# Nanobody variants against an actinomycete enoyl-CoA hydratase/isomerase

A glutamine projecting from a helix was the landmark of this site on an enoyl-CoA hydratase/isomerase family protein from Actinomycetes. The starting nanobody gathered its CDR1 and CDR2 loops around it. All structures and outcomes described here came from computation, and none was measured in the laboratory.

Target sequence: MSVTSTWNTLDVSVDGRVAWVRFDRPHRRNGVTTEMAVEMYGALTQIAALDSVSVLVLTGNGDTFCPGADLRAAADDPEAGRALPDPEVYHSARLLREMPAVTLAAVNGACAGAGFAWASACDLRVAAASARFATAFIAVGLPGELGLAWTLPRSVGASRARELMFLSPKIDAQTAHEYGLVSQVWPAESFHAELDRLVAELAGRRPEAVRLMKQSLVEAEGLGLGDYITAESARYLALLTGDGADLVRARLSGRGAGLGRPGEPA

Starting nanobody: EVQLVESGGGVVQPGGSLRLSCAASGFTYRIILMAWYRQAAGIERELIASITRFGQLLYVDSVKGRFTISRDNSENTMYLQMNSLRAEDTGLYYCARFGFSRGGKKYWGQGTLVTVSS

Predicted structure:
Amino acid sequence: MSVTSTWNTLDVSVDGRVAWVRFDRPHRRNGVTTEMAVEMYGALTQIAALDSVSVLVLTGNGDTFCPGADLRAAADDPEAGRALPDPEVYHSARLLREMPAVTLAAVNGACAGAGFAWASACDLRVAAASARFATAFIAVGLPGELGLAWTLPRSVGASRARELMFLSPKIDAQTAHEYGLVSQVWPAESFHAELDRLVAELAGRRPEAVRLMKQSLVEAEGLGLGDYITAESARYLALLTGDGADLVRARLSGRGAGLGRPGEPA
Amino acid sequence: EVQLVESGGGVVQPGGSLRLSCAASGFTYRIILMAWYRQAAGIERELIASITRFGQLLYVDSVKGRFTISRDNSENTMYLQMNSLRAEDTGLYYCARFGFSRGGKKYWGQGTLVTVSS
């Protein structure tokens, strides 16, 4: 099924199981405007509702990922810069964290401020070797946004997150990897090829399994262990008794049944 | 809790038009995304169009240019204007809303039947 939507600041496409959301202000290095913030919320809301999509990739067109607010645009049009977005718009980060699809930030270049916060809200992060990272908010007198104080400690630990937010160092992709912010770093010349390979691997997972795994991870972030196990077990047992469960039950039975049939591959 | 009620279905000839309505009532707080789905006999429901509370539109290619989704926030009503109807547009049309949290649960109306027959 093909879908079409048109955005002014984003390049959004859906190809089978994969949705691509690309920041598309390369003439301004993908700097964030109020329009882009509103469009991010809208695009992510629409994609979250597409049952066929199991993978979302967030990246930037051109040489940058997203360096945060377009301060020059705000200075050039002060009345537009004074227009505050609806507070719900900031929940674009929550959509990245909680939507049914697995979300992957492919950090292809400079990643700062709101761009850093959106990348930090994704499930997974990979970077080009040329990528540079800074939280940046403190340097412009701001305390952060888009849930960064909640998401960042969950990837780099609480102590490192405080260092990155209070001191706002510019770190390279190798340091981001060492801190646990990104899981893989690729040379710039092979970045797109490696990204396509990883995306194909994710898209090759069963969509139902991806959605249920994502739901489990999201629930676990908000529940104590006992309550989480109770919720997980109810969902798991319901999966084993539903109409779509016949294939899952057959694989589990064939793998472990020992009824004279060979087990199926994992 | 939000209740969704569709109306406006009926029988039309090919090339004809219909306008569907979806009235939202009950606890209508923060309806972020509303959508139209259709279900032909023997197949799963399919998304055909959606509209965000900011007015951003999505159409599947099979209806683009023929169908127009719109939303009247003052009446909590979503519309689907269907023009140039074809036999393959026959089906049960559902209004849906997307629940933002907890994995994006959808909430459905009861459906309204559209039959395009010569």

Numbering is sequential along each chain and follows no antibody scheme. At the start, the binder's Leu33, Thr52, Gln56 and Leu58 met that glutamine, target Gln46. CDR3 reached the target's Ala48, Ala49, Asp51 and Leu95, while the framework after CDR2 lay along the target's N-terminus. Each design was made from the best one so far, the incumbent, and compared with it.

## Design 1: Q56Y

Q56Y, in CDR2, left predicted affinity about the same. The binder's Gln56 had rested against target Trp7 and hydrogen-bonded through its backbone to Gln46. Tyrosine lost that bond but touched Val38 and Gly42 as well as Trp7, so added packing may have offset the loss. The starting nanobody remained the incumbent.

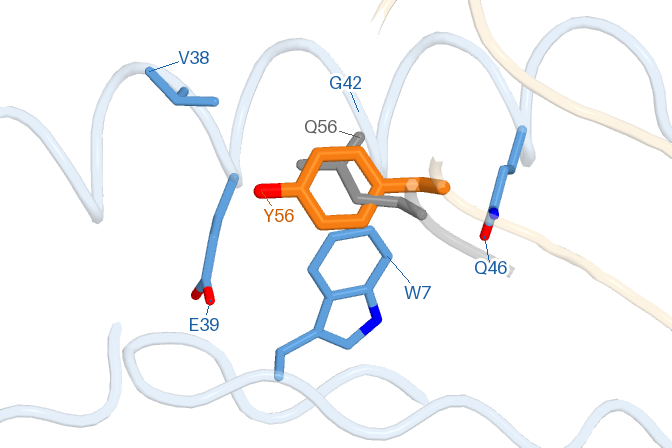
Q56Y is shown with the old side chain in gray, the new one in orange, and target Trp7, Val38, Gly42 and Gln46 in blue. The close-ups each come from a single predicted structure, whose polar contacts are dashed; only those that persist from model to model count as bonds in the text.

## Design 2: F54Y and L58E

Together, the CDR2 mutations F54Y and L58E were expected to hurt binding badly. The binder's Phe54 had sat among target Val38, Tyr41, Asp86 and Val89, and its Leu58 against Val3 and Gln46. The variant could not be placed reliably on the target. Burying a hydroxyl or a charge may have been costly, but the two effects could not be separated. Neither mutation was kept.

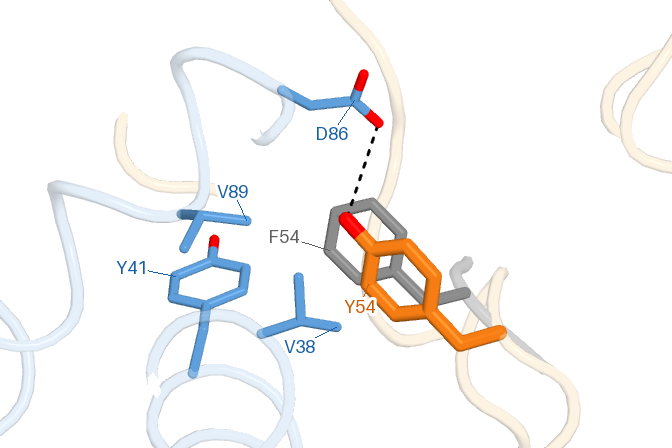
F54Y is shown with target Val38, Tyr41, Asp86 and Val89.

## Design 3: I32Y and F100E

With I32Y in CDR1 and F100E in CDR3, predicted affinity was far lower. The binder's Ile32 had touched target Tyr41 and Thr45, and its Phe100 had leaned on Leu95. No dependable model of the new complex emerged. Crowding by tyrosine and a carboxylate beside a leucine were both plausible causes, and the pair was dropped.

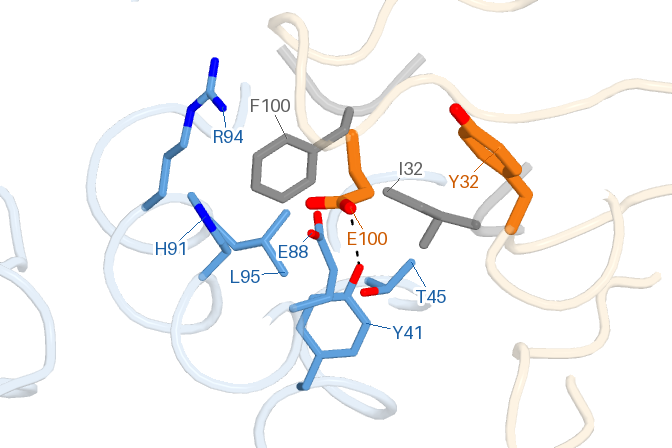
I32Y and F100E appear with target Tyr41, Thr45, Arg94 and Leu95.

## Design 4: I32T

I32T made no appreciable difference to predicted affinity. The smaller, more polar threonine gave up isoleucine's contacts with target Tyr41 and Thr45 and found no lasting replacement. This suggested that the packing at binder position 32 contributed little. The incumbent kept its isoleucine.

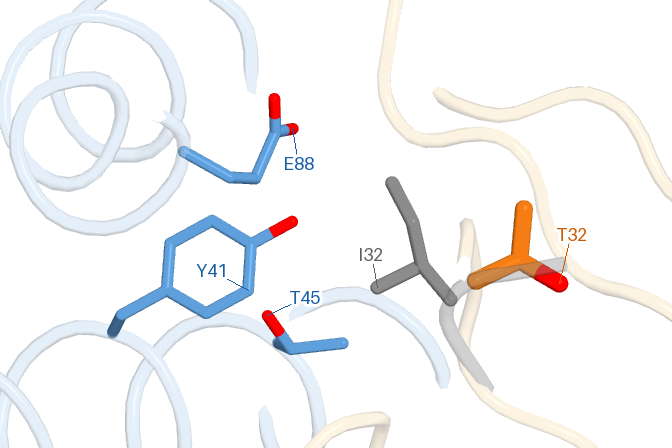
I32T is drawn with target Tyr41, Thr45 and Glu88.

## Design 5: F100L

The F100L variant was predicted to bind more tightly. Where phenylalanine in CDR3 had met only target Leu95, leucine lay against Arg94, Leu95 and Glu98. A branched aliphatic group probably fitted this helical surface better than a flat ring, since even charged side chains offer nonpolar stems to pack against.

Elsewhere, the binder's Lys106 gained a hydrogen bond to the backbone of target Ala49, and its Leu33 and Thr52 picked up packing. Its Gln56 lost the backbone bond to target Gln46, and some packing along the target's N-terminus disappeared. This design became the incumbent.

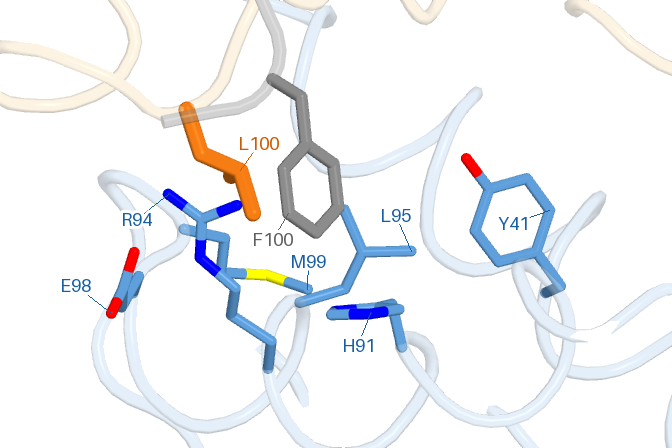
F100L is shown with target Arg94, Leu95, Glu98 and Met99.

## Design 6: L33Y

L33Y, in CDR1, lowered predicted affinity. Tyrosine covered the same target residues as leucine had, Thr45, Gln46 and Ala49, and its hydroxyl formed no bond to the target. The ring may have sat less comfortably on the helix, though the contacts showed no clear cause. Leu33 stayed.

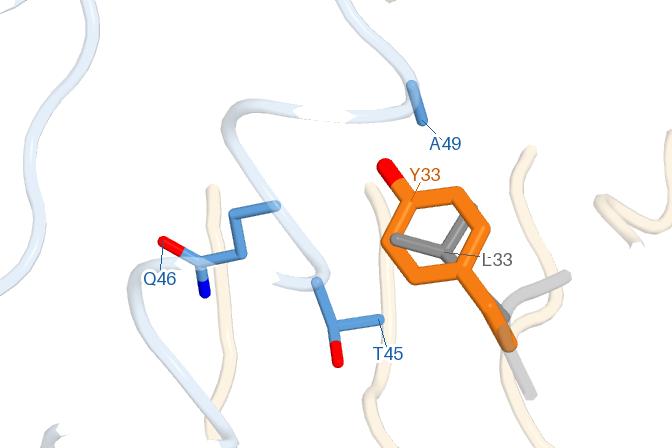
L33Y appears with target Thr45, Gln46 and Ala49.

## Design 7: F54L

F54L was expected to help binding. In the incumbent, this CDR2 phenylalanine touched target Tyr41, Asp86, Glu88 and Val89. Leucine retained all but Val89, and the binder's Arg30 gained a salt bridge to target Glu88. The smaller side chain may have let neighbouring loops settle while preserving most of the packing. F54L was carried forward alongside F100L.

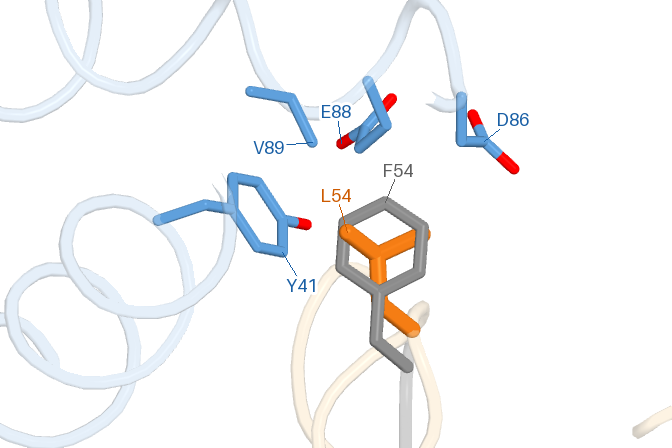
F54L is drawn with target Tyr41, Asp86, Glu88 and Val89.

## Design 8: L100Y

With L100Y, the nanobody was predicted to bind more weakly. Tyrosine kept leucine's contacts with target Arg94 and Leu95, added His91 and hydrogen-bonded to Glu88, but it no longer reached Glu98. Phenylalanine had also missed Glu98, which suggested that fit against this part of the helix mattered more than an extra polar bond. Leu100 was retained.

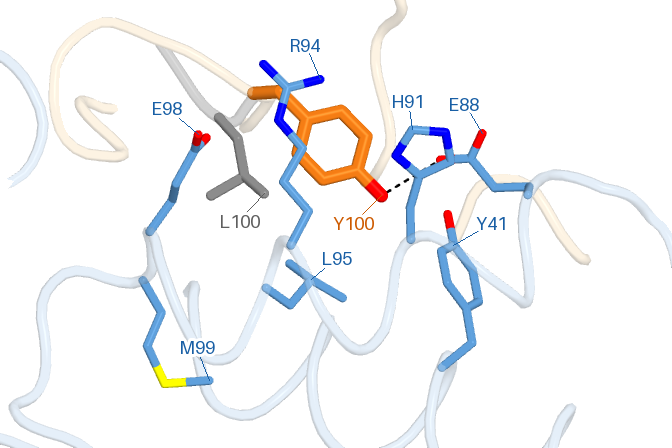
L100Y is shown with target Glu88, His91, Arg94, Leu95 and Glu98.

## Design 9: T52Y

Predicted affinity was much lower after the CDR2 mutation T52Y. The binder's threonine had sat against target Thr45, whereas the tyrosine variant had no trustworthy placement. There was probably too little room for a ring so close to the helix. The incumbent stood.

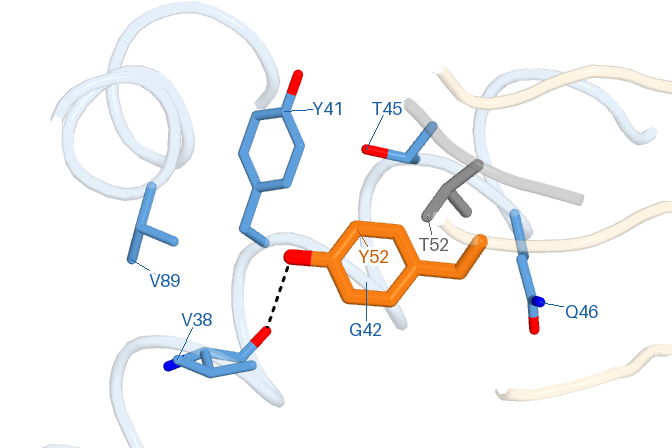
T52Y appears with target Tyr41, Gly42, Thr45 and Gln46.

## Design 10: G104D

G104D, in CDR3, was expected to hurt binding severely. The glycine had only grazed target Glu98 and Pro100, and aspartate made no persistent contact. Farther away, binder Leu54 lost target Glu88 and binder Asp61 gained a hydrogen bond to Ser2, shifts that hardly explained so large an effect. The loop may have needed glycine's backbone freedom, or target Glu98 may have repelled the new charge. The mutation was discarded.

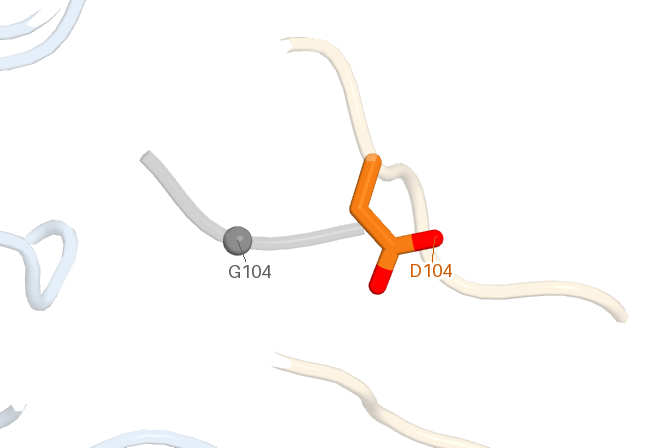
G104D is shown with the old binder laid onto the new pose and no target residue near enough to draw.

## Design 11: L100F and K106R

The design combining L100F and K106R in CDR3 was predicted to bind far more weakly. Phenylalanine touched target Arg94 and Leu95 but lost Glu98. Arginine preserved lysine's salt bridge to target Asp51 but not its hydrogen bond to the Ala49 backbone, which bonded to binder Tyr37 instead. The binder's Leu33 also slipped off target Gln46.

Design 5 suggested that restoring phenylalanine accounted for some of the decline, but arginine was never tested alone. Neither mutation went forward.

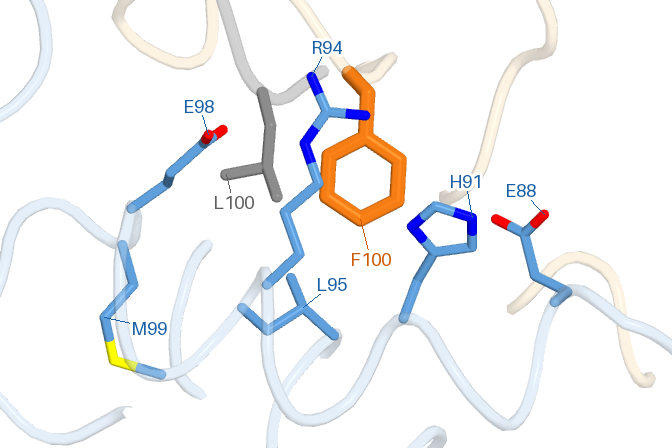
L100F is drawn with target His91, Arg94, Leu95 and Glu98.

## Design 12: G103K

G103K sharply lowered predicted affinity. This CDR3 glycine had been in marginal contact with target Glu98, Met99, Pro100 and Val218, and lysine found no stable partner. New hydrogen bonds from binder Asp61 and Lys64 to the target's N-terminus did not explain the decline. As at position 104, a side chain may have disturbed a loop shape that depended on glycine. The incumbent was unchanged.

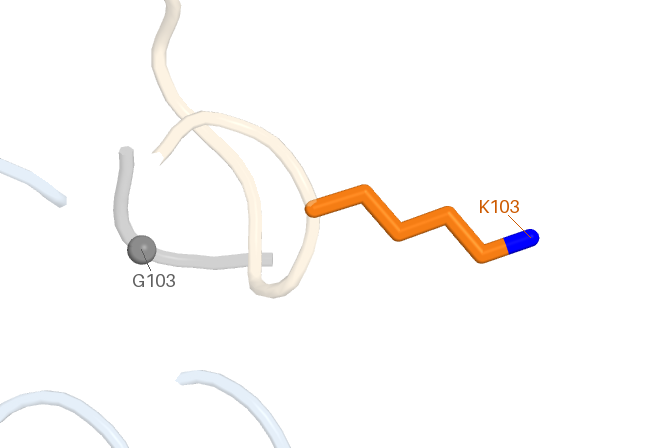
G103K appears with the old binder superposed on the new pose and no target residue within drawing range.

## Design 13: R53L and Y59I

Predicted affinity was higher with R53L and Y59I, both in CDR2. The binder's Arg53, salt-bridged to target Asp86 at the start, merely rested against Glu88 in the incumbent, and leucine did the same. Position 59 stayed peripheral, brushing target Ser2 as tyrosine and Thr4 as isoleucine.

The new bonds appeared elsewhere. Binder Arg30 formed a salt bridge with target Asp86, while binder Ser50 and the backbone of Gln56 gained hydrogen bonds to target Gln46. The benefit may therefore have come from a subtle reseating of the loops, although neither mutation could be credited separately. Both joined the incumbent.

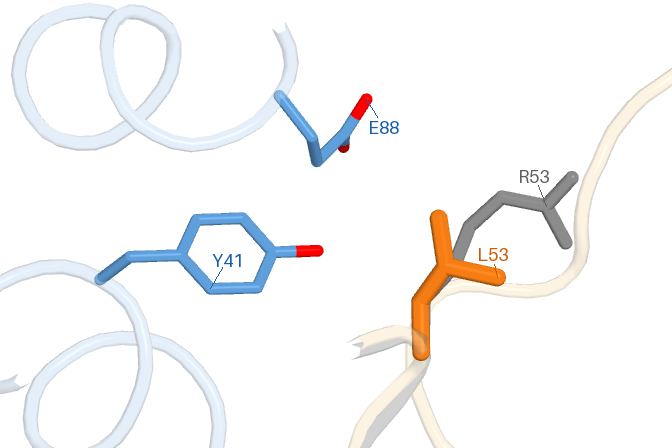
R53L is shown with target Tyr41 and Glu88.

## Design 14: Q56L

The Q56L variant was predicted to bind much more weakly. Leucine preserved the packing against target Trp7 and Gly42 and the backbone bond to Gln46, but it could not replace the hydrogen bond from glutamine's side chain to the backbone of target Val38. Binder Asp61 also lost its backbone pairing with target Ser2.

Those lost bonds may have caused the drop. Tyrosine had been tolerated here, but in the starting nanobody, where Gln56 made no bond to Val38. Glutamine was kept.

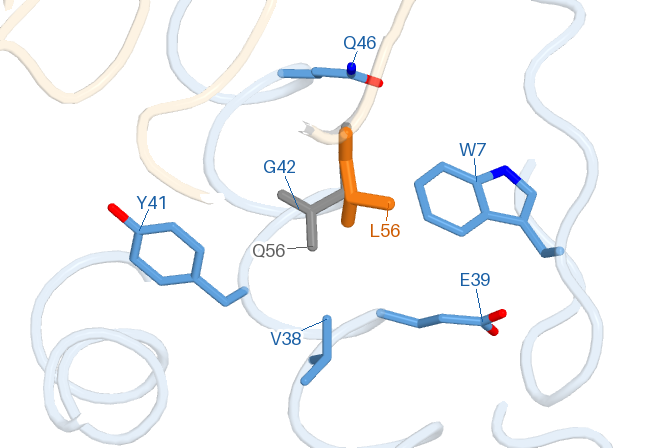
Q56L is drawn with target Trp7, Val38, Gly42 and Gln46.

## Design 15: S50Y

S50Y, in CDR2, was expected to hurt binding greatly. The binder's serine had hydrogen-bonded to target Gln46 through both backbone and side chain. With tyrosine, no convincing arrangement of the complex was found. Its hydroxyl sits much farther from the backbone, and its ring probably crowded the space around Gln46. Ser50 remained.

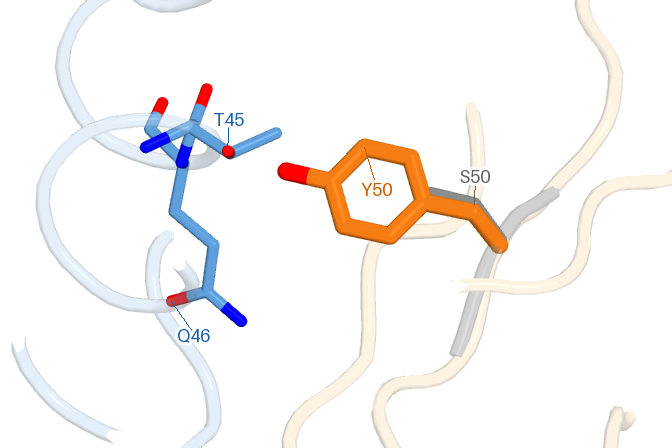
S50Y appears with target Thr45 and Gln46, with the old binder overlaid on the new pose.

## Design 16: I32A and F98N

Pairing I32A in CDR1 with F98N in CDR3 gave far lower predicted affinity. Binder Ile32 had touched target Thr45, and binder Phe98 had covered Ala48, Ala49 and Pro100. The variant sat differently on the target: alanine met Tyr41 and Asp86, with a backbone bond to the latter, while asparagine bonded to Tyr41 and lay against Glu88.

Because position 32 had earlier tolerated threonine, removing the ring from its nonpolar patch seemed the likelier cause, though this was not isolated. Both mutations were set aside.

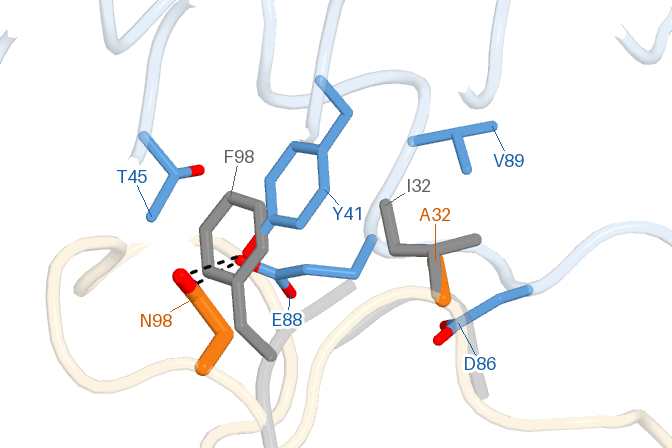
I32A and F98N are shown with target Tyr41, Thr45, Asp86 and Glu88, with the old binder laid onto the new pose.

## The resulting nanobody: R53L, F54L, Y59I and F100L

Design 13 was the best overall. Carrying R53L, F54L, Y59I and F100L, it was predicted to bind far more tightly than the starting nanobody, and its interface was modelled with confidence.

Final sequence: EVQLVESGGGVVQPGGSLRLSCAASGFTYRIILMAWYRQAAGIERELIASITLLGQLLIVDSVKGRFTISRDNSENTMYLQMNSLRAEDTGLYYCARFGLSRGGKKYWGQGTLVTVSS

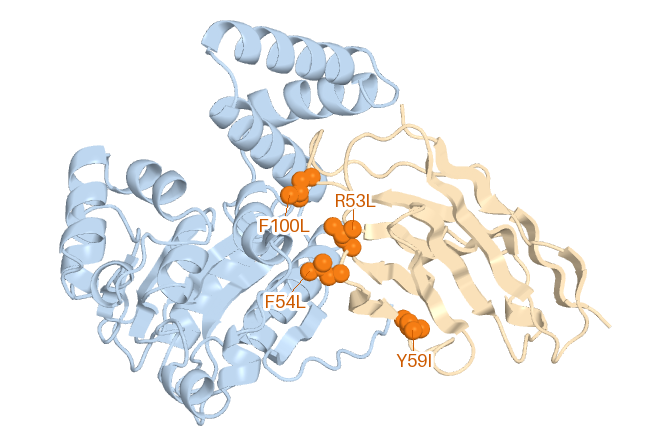
The whole final complex is shown with the target in pale blue, the binder in pale orange and the side chains that differ from the start as orange spheres.

## What the predictions favored

Around target Thr45 and Gln46, the predictions favored compact binder residues: leucine at 33, a hydrogen-bonding serine at 50 and threonine at 52. Tyrosine was disfavored at each. Binder Leu58 and Gln56 completed this core, with the glutamine's amide preferred to leucine once it bonded to the target backbone.

On the flanks, leucine was preferred to phenylalanine at binder position 54, against target Tyr41, and to both phenylalanine and tyrosine at 100, against target Arg94, Leu95, Glu98 and Met99. The best model also had the binder's Phe98 on a nonpolar patch, its Arg30 and Lys106 paired with target Asp86 and Asp51, and its Asp61 bonded along the target's N-terminus, although none of these was varied alone. Binder position 32 tolerated threonine.

The predictions argued against charged replacements for binder Gly103 and Gly104, however little those glycines touched the target. They also disfavored every paired change that put a more polar residue at a hydrophobic contact. Overall, they favored snug aliphatic packing around an uncrowded, hydrogen-bonded target Gln46.